User: The target is an addiction module antidote protein of the HigA family.

Target sequence: MVMFKPPHPGSLIAEYLEDNDISMRSLAKQLGVSAASLSKVSGGKASVSPEMALRLEAGLGISARLWLSMQAACDLHKARENTDVSGVPLHPGLVTSQGSDGTA

Starting binder: DRRRSEARERFLFKVALAFLASVYGGEELARKYEQEYIRFRRAGDEEGARELAEQVWEKYLAPLER

In silico complex, binder last:
Amino acid sequence: MVMFKPPHPGSLIAEYLEDNDISMRSLAKQLGVSAASLSKVSGGKASVSPEMALRLEAGLGISARLWLSMQAACDLHKARENTDVSGVPLHPGLVTSQGSDGTA
Amino acid sequence: DRRRSEARERFLFKVALAFLASVYGGEELARKYEQEYIRFRRAGDEEGARELAEQVWEKYLAPLER
């Protein structure tokens, strides 16, 4: 069975541009970012940062939380492909207490 | 404008389906919703399409907004 890969959230930006016949340059200008920066995110070559997520929220009306959640899912899927955690036990320090160096 | 409203509805629906697929792992369910949305649009059932999009948004995305 081939597992479905979560789409990079940037692909939604690319679809928006195509569906609405809006240039990358025009959207980047509206968001206050460089066209190169937006192009990298749209193409999946850069993550949606919290700052970019806030700009996308303001410009497209899709909350920053949604952008970041989708980015996190994409990142986690990729990380699972490249990270072996089979030898990582649950940390016992949480049970014995006093593992905290600072309290917020 | 109805045209702008339809474009925004369609885009928000795509966002909802991407979220469902990526965050909840609901790829097959997202495809089923997409097929149903397309079916409504092909039939000219604008109210059905809108109601489906709103239902999916409320079920999967609105809880994140709260």

The structures here are predicted, and every change in binding is computed from them rather than measured.

What happens on changing the binder's arginine 66 to glutamine?

Model: It ranks about the same, so the starting design remains the running best. Arg66, at the binder's tip, has no steady target contact to lose. The variant's placement is uncertain, leaving the glutamine's contacts unknown.

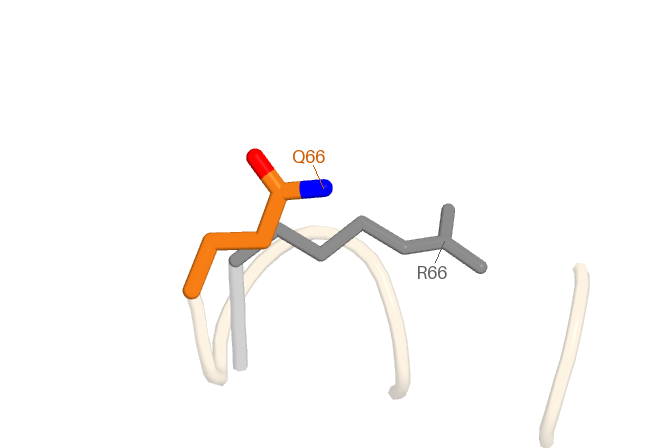
Arginine 66 to glutamine, with the old side chain gray and the new one orange; target residues, blue in close-ups, are too distant to appear here. Each close-up shows one of several predicted models, with close polar atoms joined by dashes; the text counts only contacts that most of the models share.

User: What about alanine 18 to valine, in the binder's first helix?

Model: This ranks better and becomes the running best. Alanine touches only target Leu12, whereas valine also reaches target Pro7 and Met70. Its two extra methyl groups probably fill this hydrophobic patch more completely.

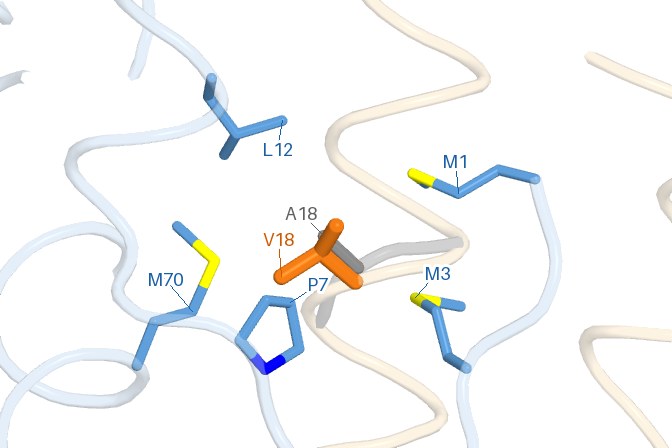
Alanine 18 to valine, with target Pro7, Leu12 and Met70.

User: And arginine 8 to aspartate with leucine 64 to proline?

Model: The pair ranks worse and is dropped. Binder Arg8 grazes target Leu60 and Gly61, while binder Leu64 packs against target Leu66 and makes a backbone hydrogen bond to target Arg65. The variant cannot be placed reliably. Proline may disturb the third helix, but the charge reversal could also contribute.

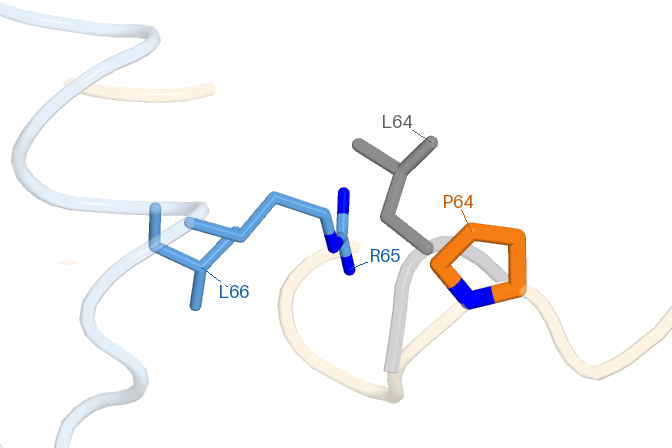
Leucine 64 to proline, with target Arg65 and Leu66.

User: How do serine 22 to leucine, valine 23 to tyrosine and glutamate 65 to tyrosine fare together?

Model: They rank far worse and are discarded. In the running best, the serine rests on target Pro6, the valine meets target Ser69 and Met70, and the glutamate hydrogen bonds to target Ser63. No dependable arrangement emerges for the variant. All three replacements are larger, so crowding is plausible.

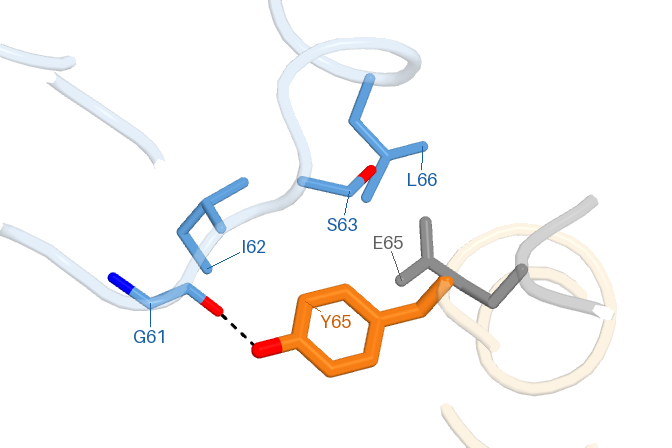
Glutamate 65 to tyrosine, with target Ile62, Ser63 and Leu66.

User: What of leucine 17 to arginine plus glutamate 65 to arginine?

Model: That variant ranks worse, and the running best stands. The leucine only brushes target Met3, while the glutamate contacts target Ser63 and Leu66. Where the arginines sit is uncertain. Arginine cannot accept a hydrogen bond as a carboxylate does, but either mutation could be responsible.

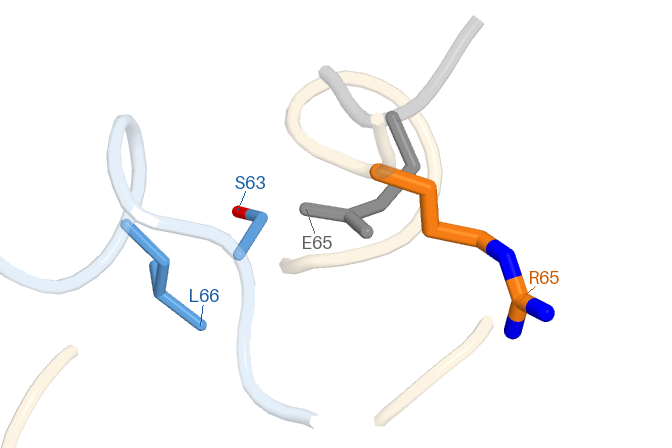
Glutamate 65 to arginine, with target Ser63 and Leu66.

User: How about arginine 8 to proline with phenylalanine 11 to tyrosine?

Model: The ranking is essentially unchanged, and neither is kept. Proline gives up the arginine's faint contacts. Phenylalanine lies against target Leu12, Tyr16 and Ile62; tyrosine keeps the first two, trades Ile62 for target Glu15 and hydrogen bonds to the target's Leu12 backbone. Elsewhere, binder Ala21 gains target Phe4 and binder Leu12 loses target Ile62, so gains and losses may cancel.

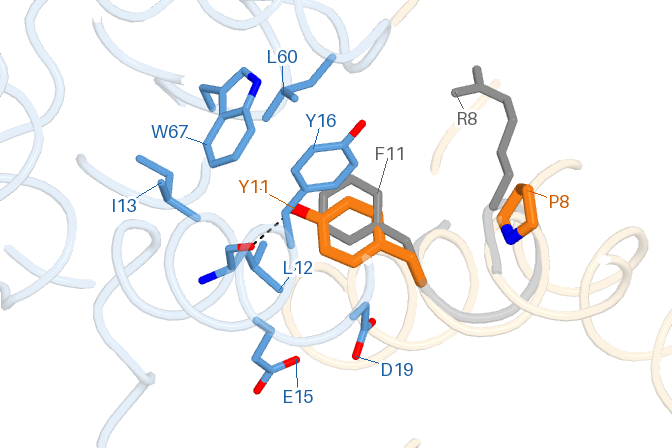
Phenylalanine 11 to tyrosine and arginine 8 to proline, with target Leu12, Glu15, Tyr16 and Leu60.

User: And arginine 4 to alanine with leucine 64 to glutamine?

Model: Together they rank better, and both join the running best. Binder position 4 has no steady contact either way. Glutamine still touches target Leu66 but lacks the backbone hydrogen bond to target Arg65, and binder Leu12 loses target Ile62. These contacts do not explain the gain.

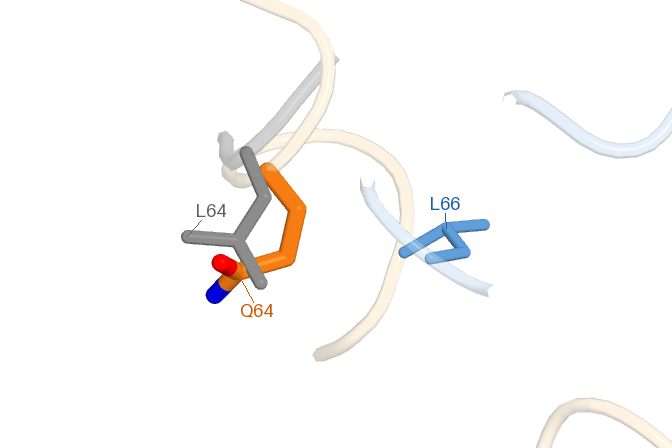
Leucine 64 to glutamine, with target Leu66.

User: In the third helix, what about tryptophan 57 to tyrosine with leucine 61 to glutamate?

Model: This ranks worse and is set aside. Both original side chains cover target Leu66. Tyrosine shifts to target Ile62, while glutamate keeps the Leu66 contact and adds hydrogen bonds to target Ser63. Among other losses, binder Gln64 leaves target Leu66. The new polar bonds may not repay the reduced hydrophobic cover.

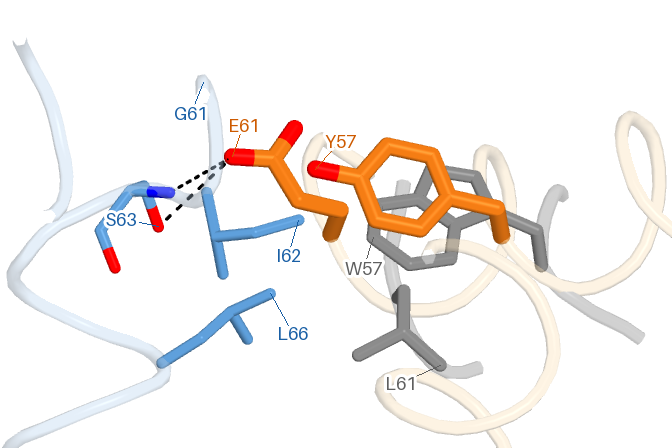
Tryptophan 57 to tyrosine and leucine 61 to glutamate, with target Ile62, Ser63 and Leu66.

User: What comes of valine 15 to tyrosine with phenylalanine 19 to methionine?

Model: The variant ranks far worse and is dropped. The valine normally nestles against target Leu12 and Ile62, and the phenylalanine against target Leu66 and Met70. The new contacts cannot be trusted, but tyrosine may be too bulky, or flexible methionine a poor substitute for a flat ring.

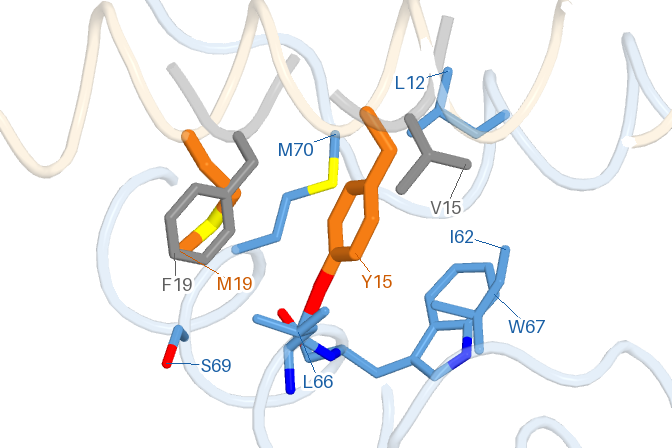
Valine 15 to tyrosine and phenylalanine 19 to methionine, with target Leu12, Ile62, Leu66 and Met70.

User: And phenylalanine 11 to isoleucine with lysine 14 to histidine?

Model: These also rank far worse, so neither stays. They remove the ring lying on target Leu12, Tyr16 and Ile62, along with the lysine's salt bridges to target Glu15 and Asp19. The variant's position is unresolved, though a shorter, mostly neutral histidine would be expected to suit that acidic pair poorly.

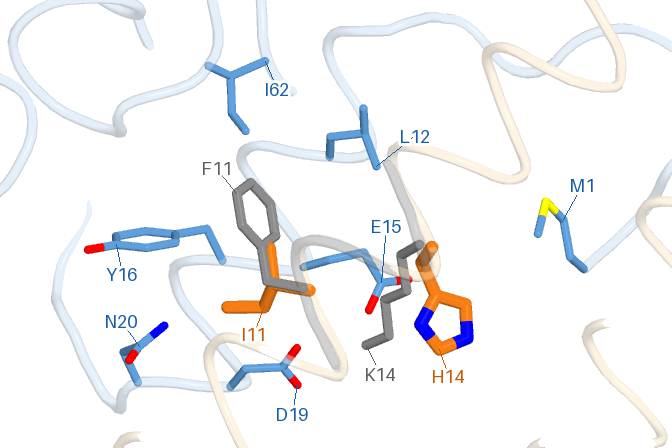
Phenylalanine 11 to isoleucine and lysine 14 to histidine, laid onto the earlier design's pose, with target Leu12, Glu15, Tyr16 and Asp19.

User: How does arginine 3 to alanine with valine 18 to phenylalanine do?

Model: It ranks worse, leaving the running best in place. Binder position 3 makes no lasting contact in either form. Phenylalanine keeps the valine's partners and adds target His8 and Pro9, but contacts shift elsewhere, with binder Val23 losing target Met70. The ring may unsettle nearby packing, although its effect is not isolated.

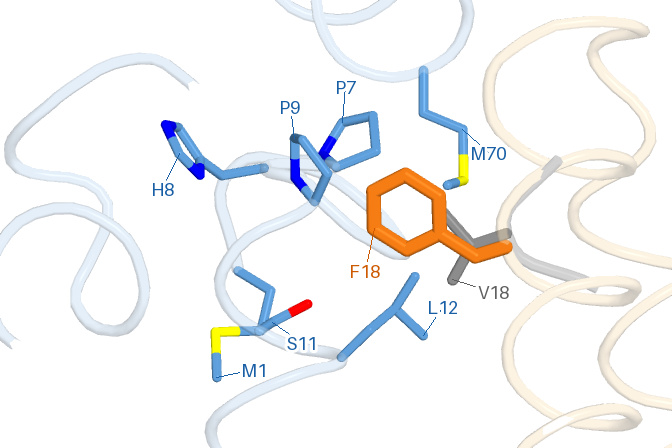
Valine 18 to phenylalanine, with target Pro7, His8, Pro9, Leu12 and Met70.

User: What about leucine 17 to glutamate with glutamate 65 to aspartate?

Model: The pair ranks far worse and is discarded. The leucine touches target Met1, and the original glutamate reaches target Ser63 and Leu66. Without a reliable model of the variant, the possible causes include a charge replacing a hydrophobic contact and the aspartate's shorter reach.

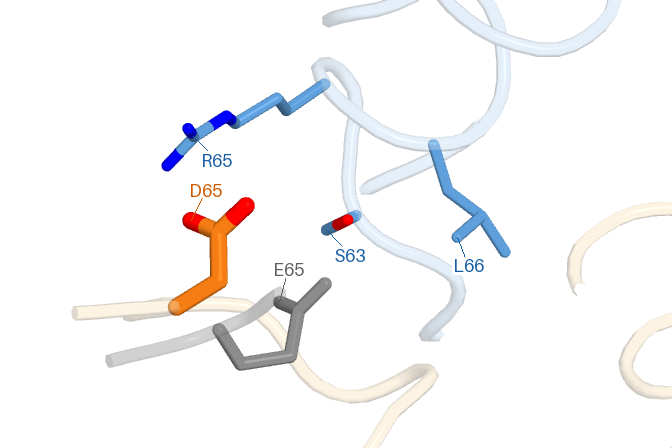
Glutamate 65 to aspartate, with target Ser63, Arg65 and Leu66.

User: And glutamine 64 to histidine with arginine 66 to glutamine?

Model: This variant ranks better and takes over as the running best. Histidine only skims target Arg65 and Leu66, replacing firmer contact with the latter, while binder Gln66 gains a backbone hydrogen bond to target Arg65. Binder Phe19 adds target Ser69, and binder Glu65 loses its bond to target Ser63. Since the position 66 mutation alone is neutral in the starting design, the gain may depend on the histidine or the changed background.

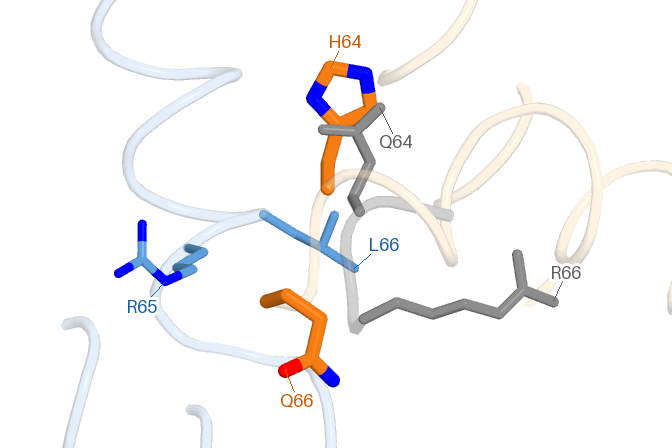
Glutamine 64 to histidine and arginine 66 to glutamine, with target Arg65 and Leu66.

User: What happens with arginine 8 to tryptophan and alanine 21 to isoleucine?

Model: They rank about level with the running best and are not retained. Tryptophan exchanges a hydrogen bond to the target's Leu60 backbone for packing against target Tyr16 and Leu60, perhaps an even trade. Isoleucine merely grazes target Phe4 and Pro7, whereas alanine sits against Phe4.

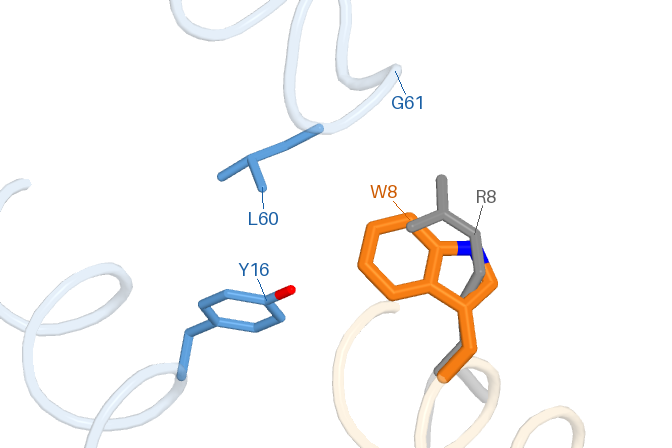
Arginine 8 to tryptophan, with target Tyr16, Leu60 and Gly61.

User: How about phenylalanine 11 to tyrosine with phenylalanine 19 to isoleucine?

Model: That ranks far worse and is dropped. Binder Phe11 covers target Leu12, Tyr16 and Ile62, and binder Phe19 spans target Leu66, Ser69 and Met70; their replacements cannot be located with confidence. Because tyrosine at 11 is tolerated in an earlier variant, losing the ring at 19 is the likelier cause.

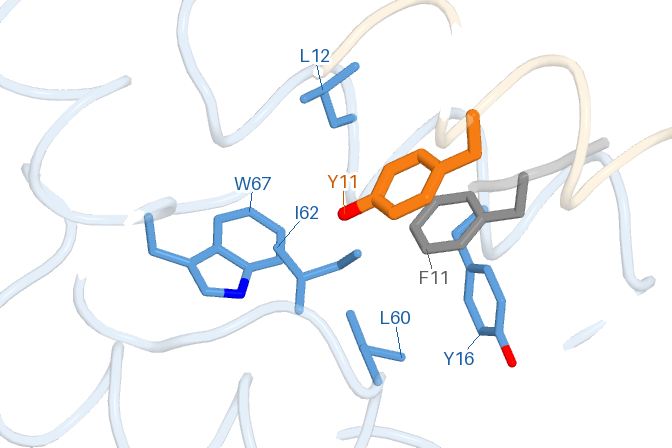
Phenylalanine 11 to tyrosine, with target Leu12, Tyr16 and Ile62.

User: And phenylalanine 11 to histidine with glutamate 65 to histidine?

Model: Again the variant ranks far worse, and the running best holds. The phenylalanine occupies its hydrophobic patch and the glutamate leans on target Leu66, but the histidines' contacts are uncertain. A smaller, more polar ring may suit that patch poorly, though either mutation could matter.

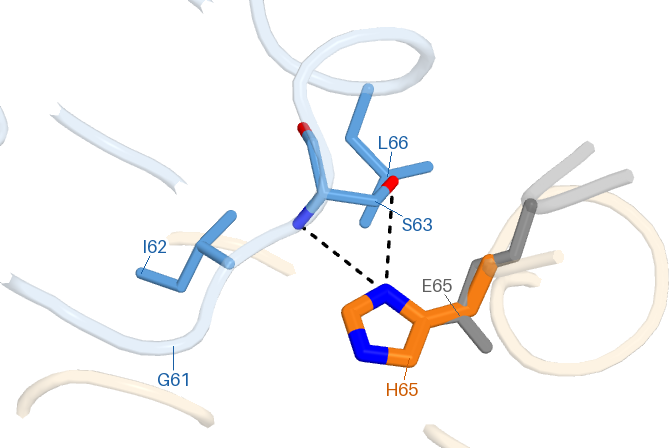
Glutamate 65 to histidine, with target Ile62, Ser63 and Leu66.

User: What of glutamate 27 to proline with leucine 61 to alanine?

Model: The combination ranks worse and is not kept. In the second helix, proline touches target Phe4 just as glutamate does. Alanine, however, scarcely reaches the leucine's partner, target Leu66, which suggests that lost hydrophobic packing is the cost.

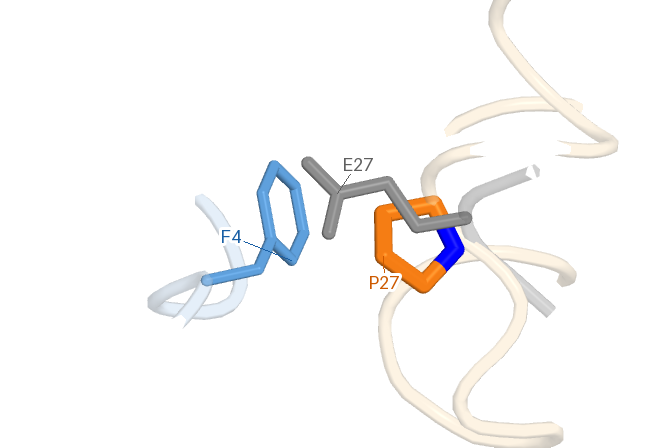
Glutamate 27 to proline, with target Phe4.

User: And glutamate 27 to proline with alanine 53 to valine and alanine 62 to arginine?

Model: These rank better, and all three enter the running best. Proline keeps the contact with target Phe4, while positions 53 and 62 in the binder's third helix have no steady target partner before or after. Binder Arg10 gains a salt bridge to target Asp19, binder Trp57 gains target Ile62, and binder Phe19 loses target Ser69. The benefit may be indirect, and no single mutation can be credited.

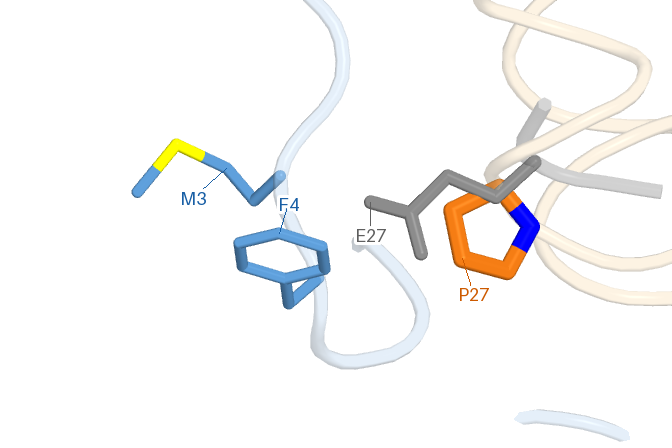
Glutamate 27 to proline, with target Met3 and Phe4.

User: What does glutamate 9 to alanine do?

Model: It ranks about the same and is not carried forward. Neither side chain at this first-helix position engages the target steadily, which may explain the indifference, although binder Phe11 loses contact with target Leu60.

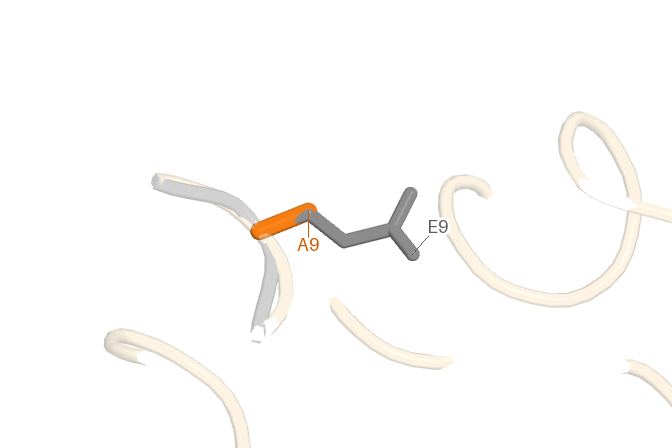
Glutamate 9 to alanine, with no target residue near enough to draw.

User: Which design is best overall, and what does this target want from a binder?

Model: The best design is: DRRASEARERFLFKVALVFLASVYGGPELARKYEQEYIRFRRAGDEEGARELVEQVWEKYLRPHEQ

It ranks far better than the start, with a confidently predicted interface. Its new residues are Ala4, Val18, Pro27, Val53, Arg62, His64 and Gln66.

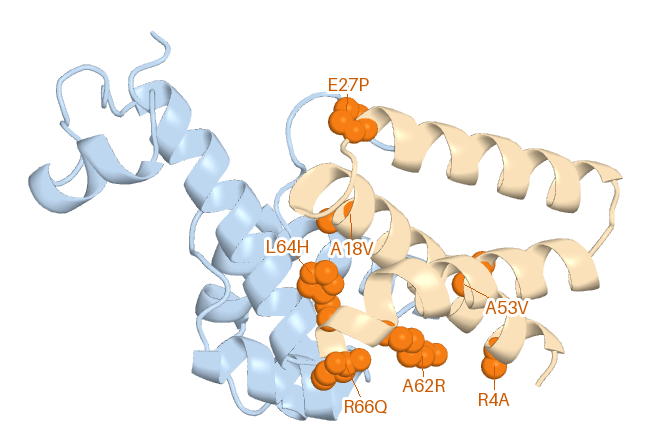
The final complex, with the target pale blue, the binder pale orange and side chains that differ from the start as orange spheres.

The predictions favor a closely fitted hydrophobic face on the binder's first helix: aromatic rings at 11 and 19 and compact valines at 15, 18 and 23, covering target Leu12, Tyr16, Ile62, Leu66 and Met70. Binder Val18 is the only gain traced to a single mutation. From the third helix, they favor large hydrophobic side chains, Trp57 and Leu61, over target Leu66. At the edges, they favor positive binder residues, Lys14 facing target Glu15 and Asp19 and Arg10 facing the latter. Binder Glu65 seems worth keeping, since every variant replacing it ranks worse, whereas binder position 8 appears tolerant.

The predictions argue against large rings at binder positions 15, 18 and 23, nonaromatic residues at 11 or 19, removing the charge at 14, adding one at 17, a small or charged residue at 61, and proline at 64. Each warning is an inference from mutations made in combination.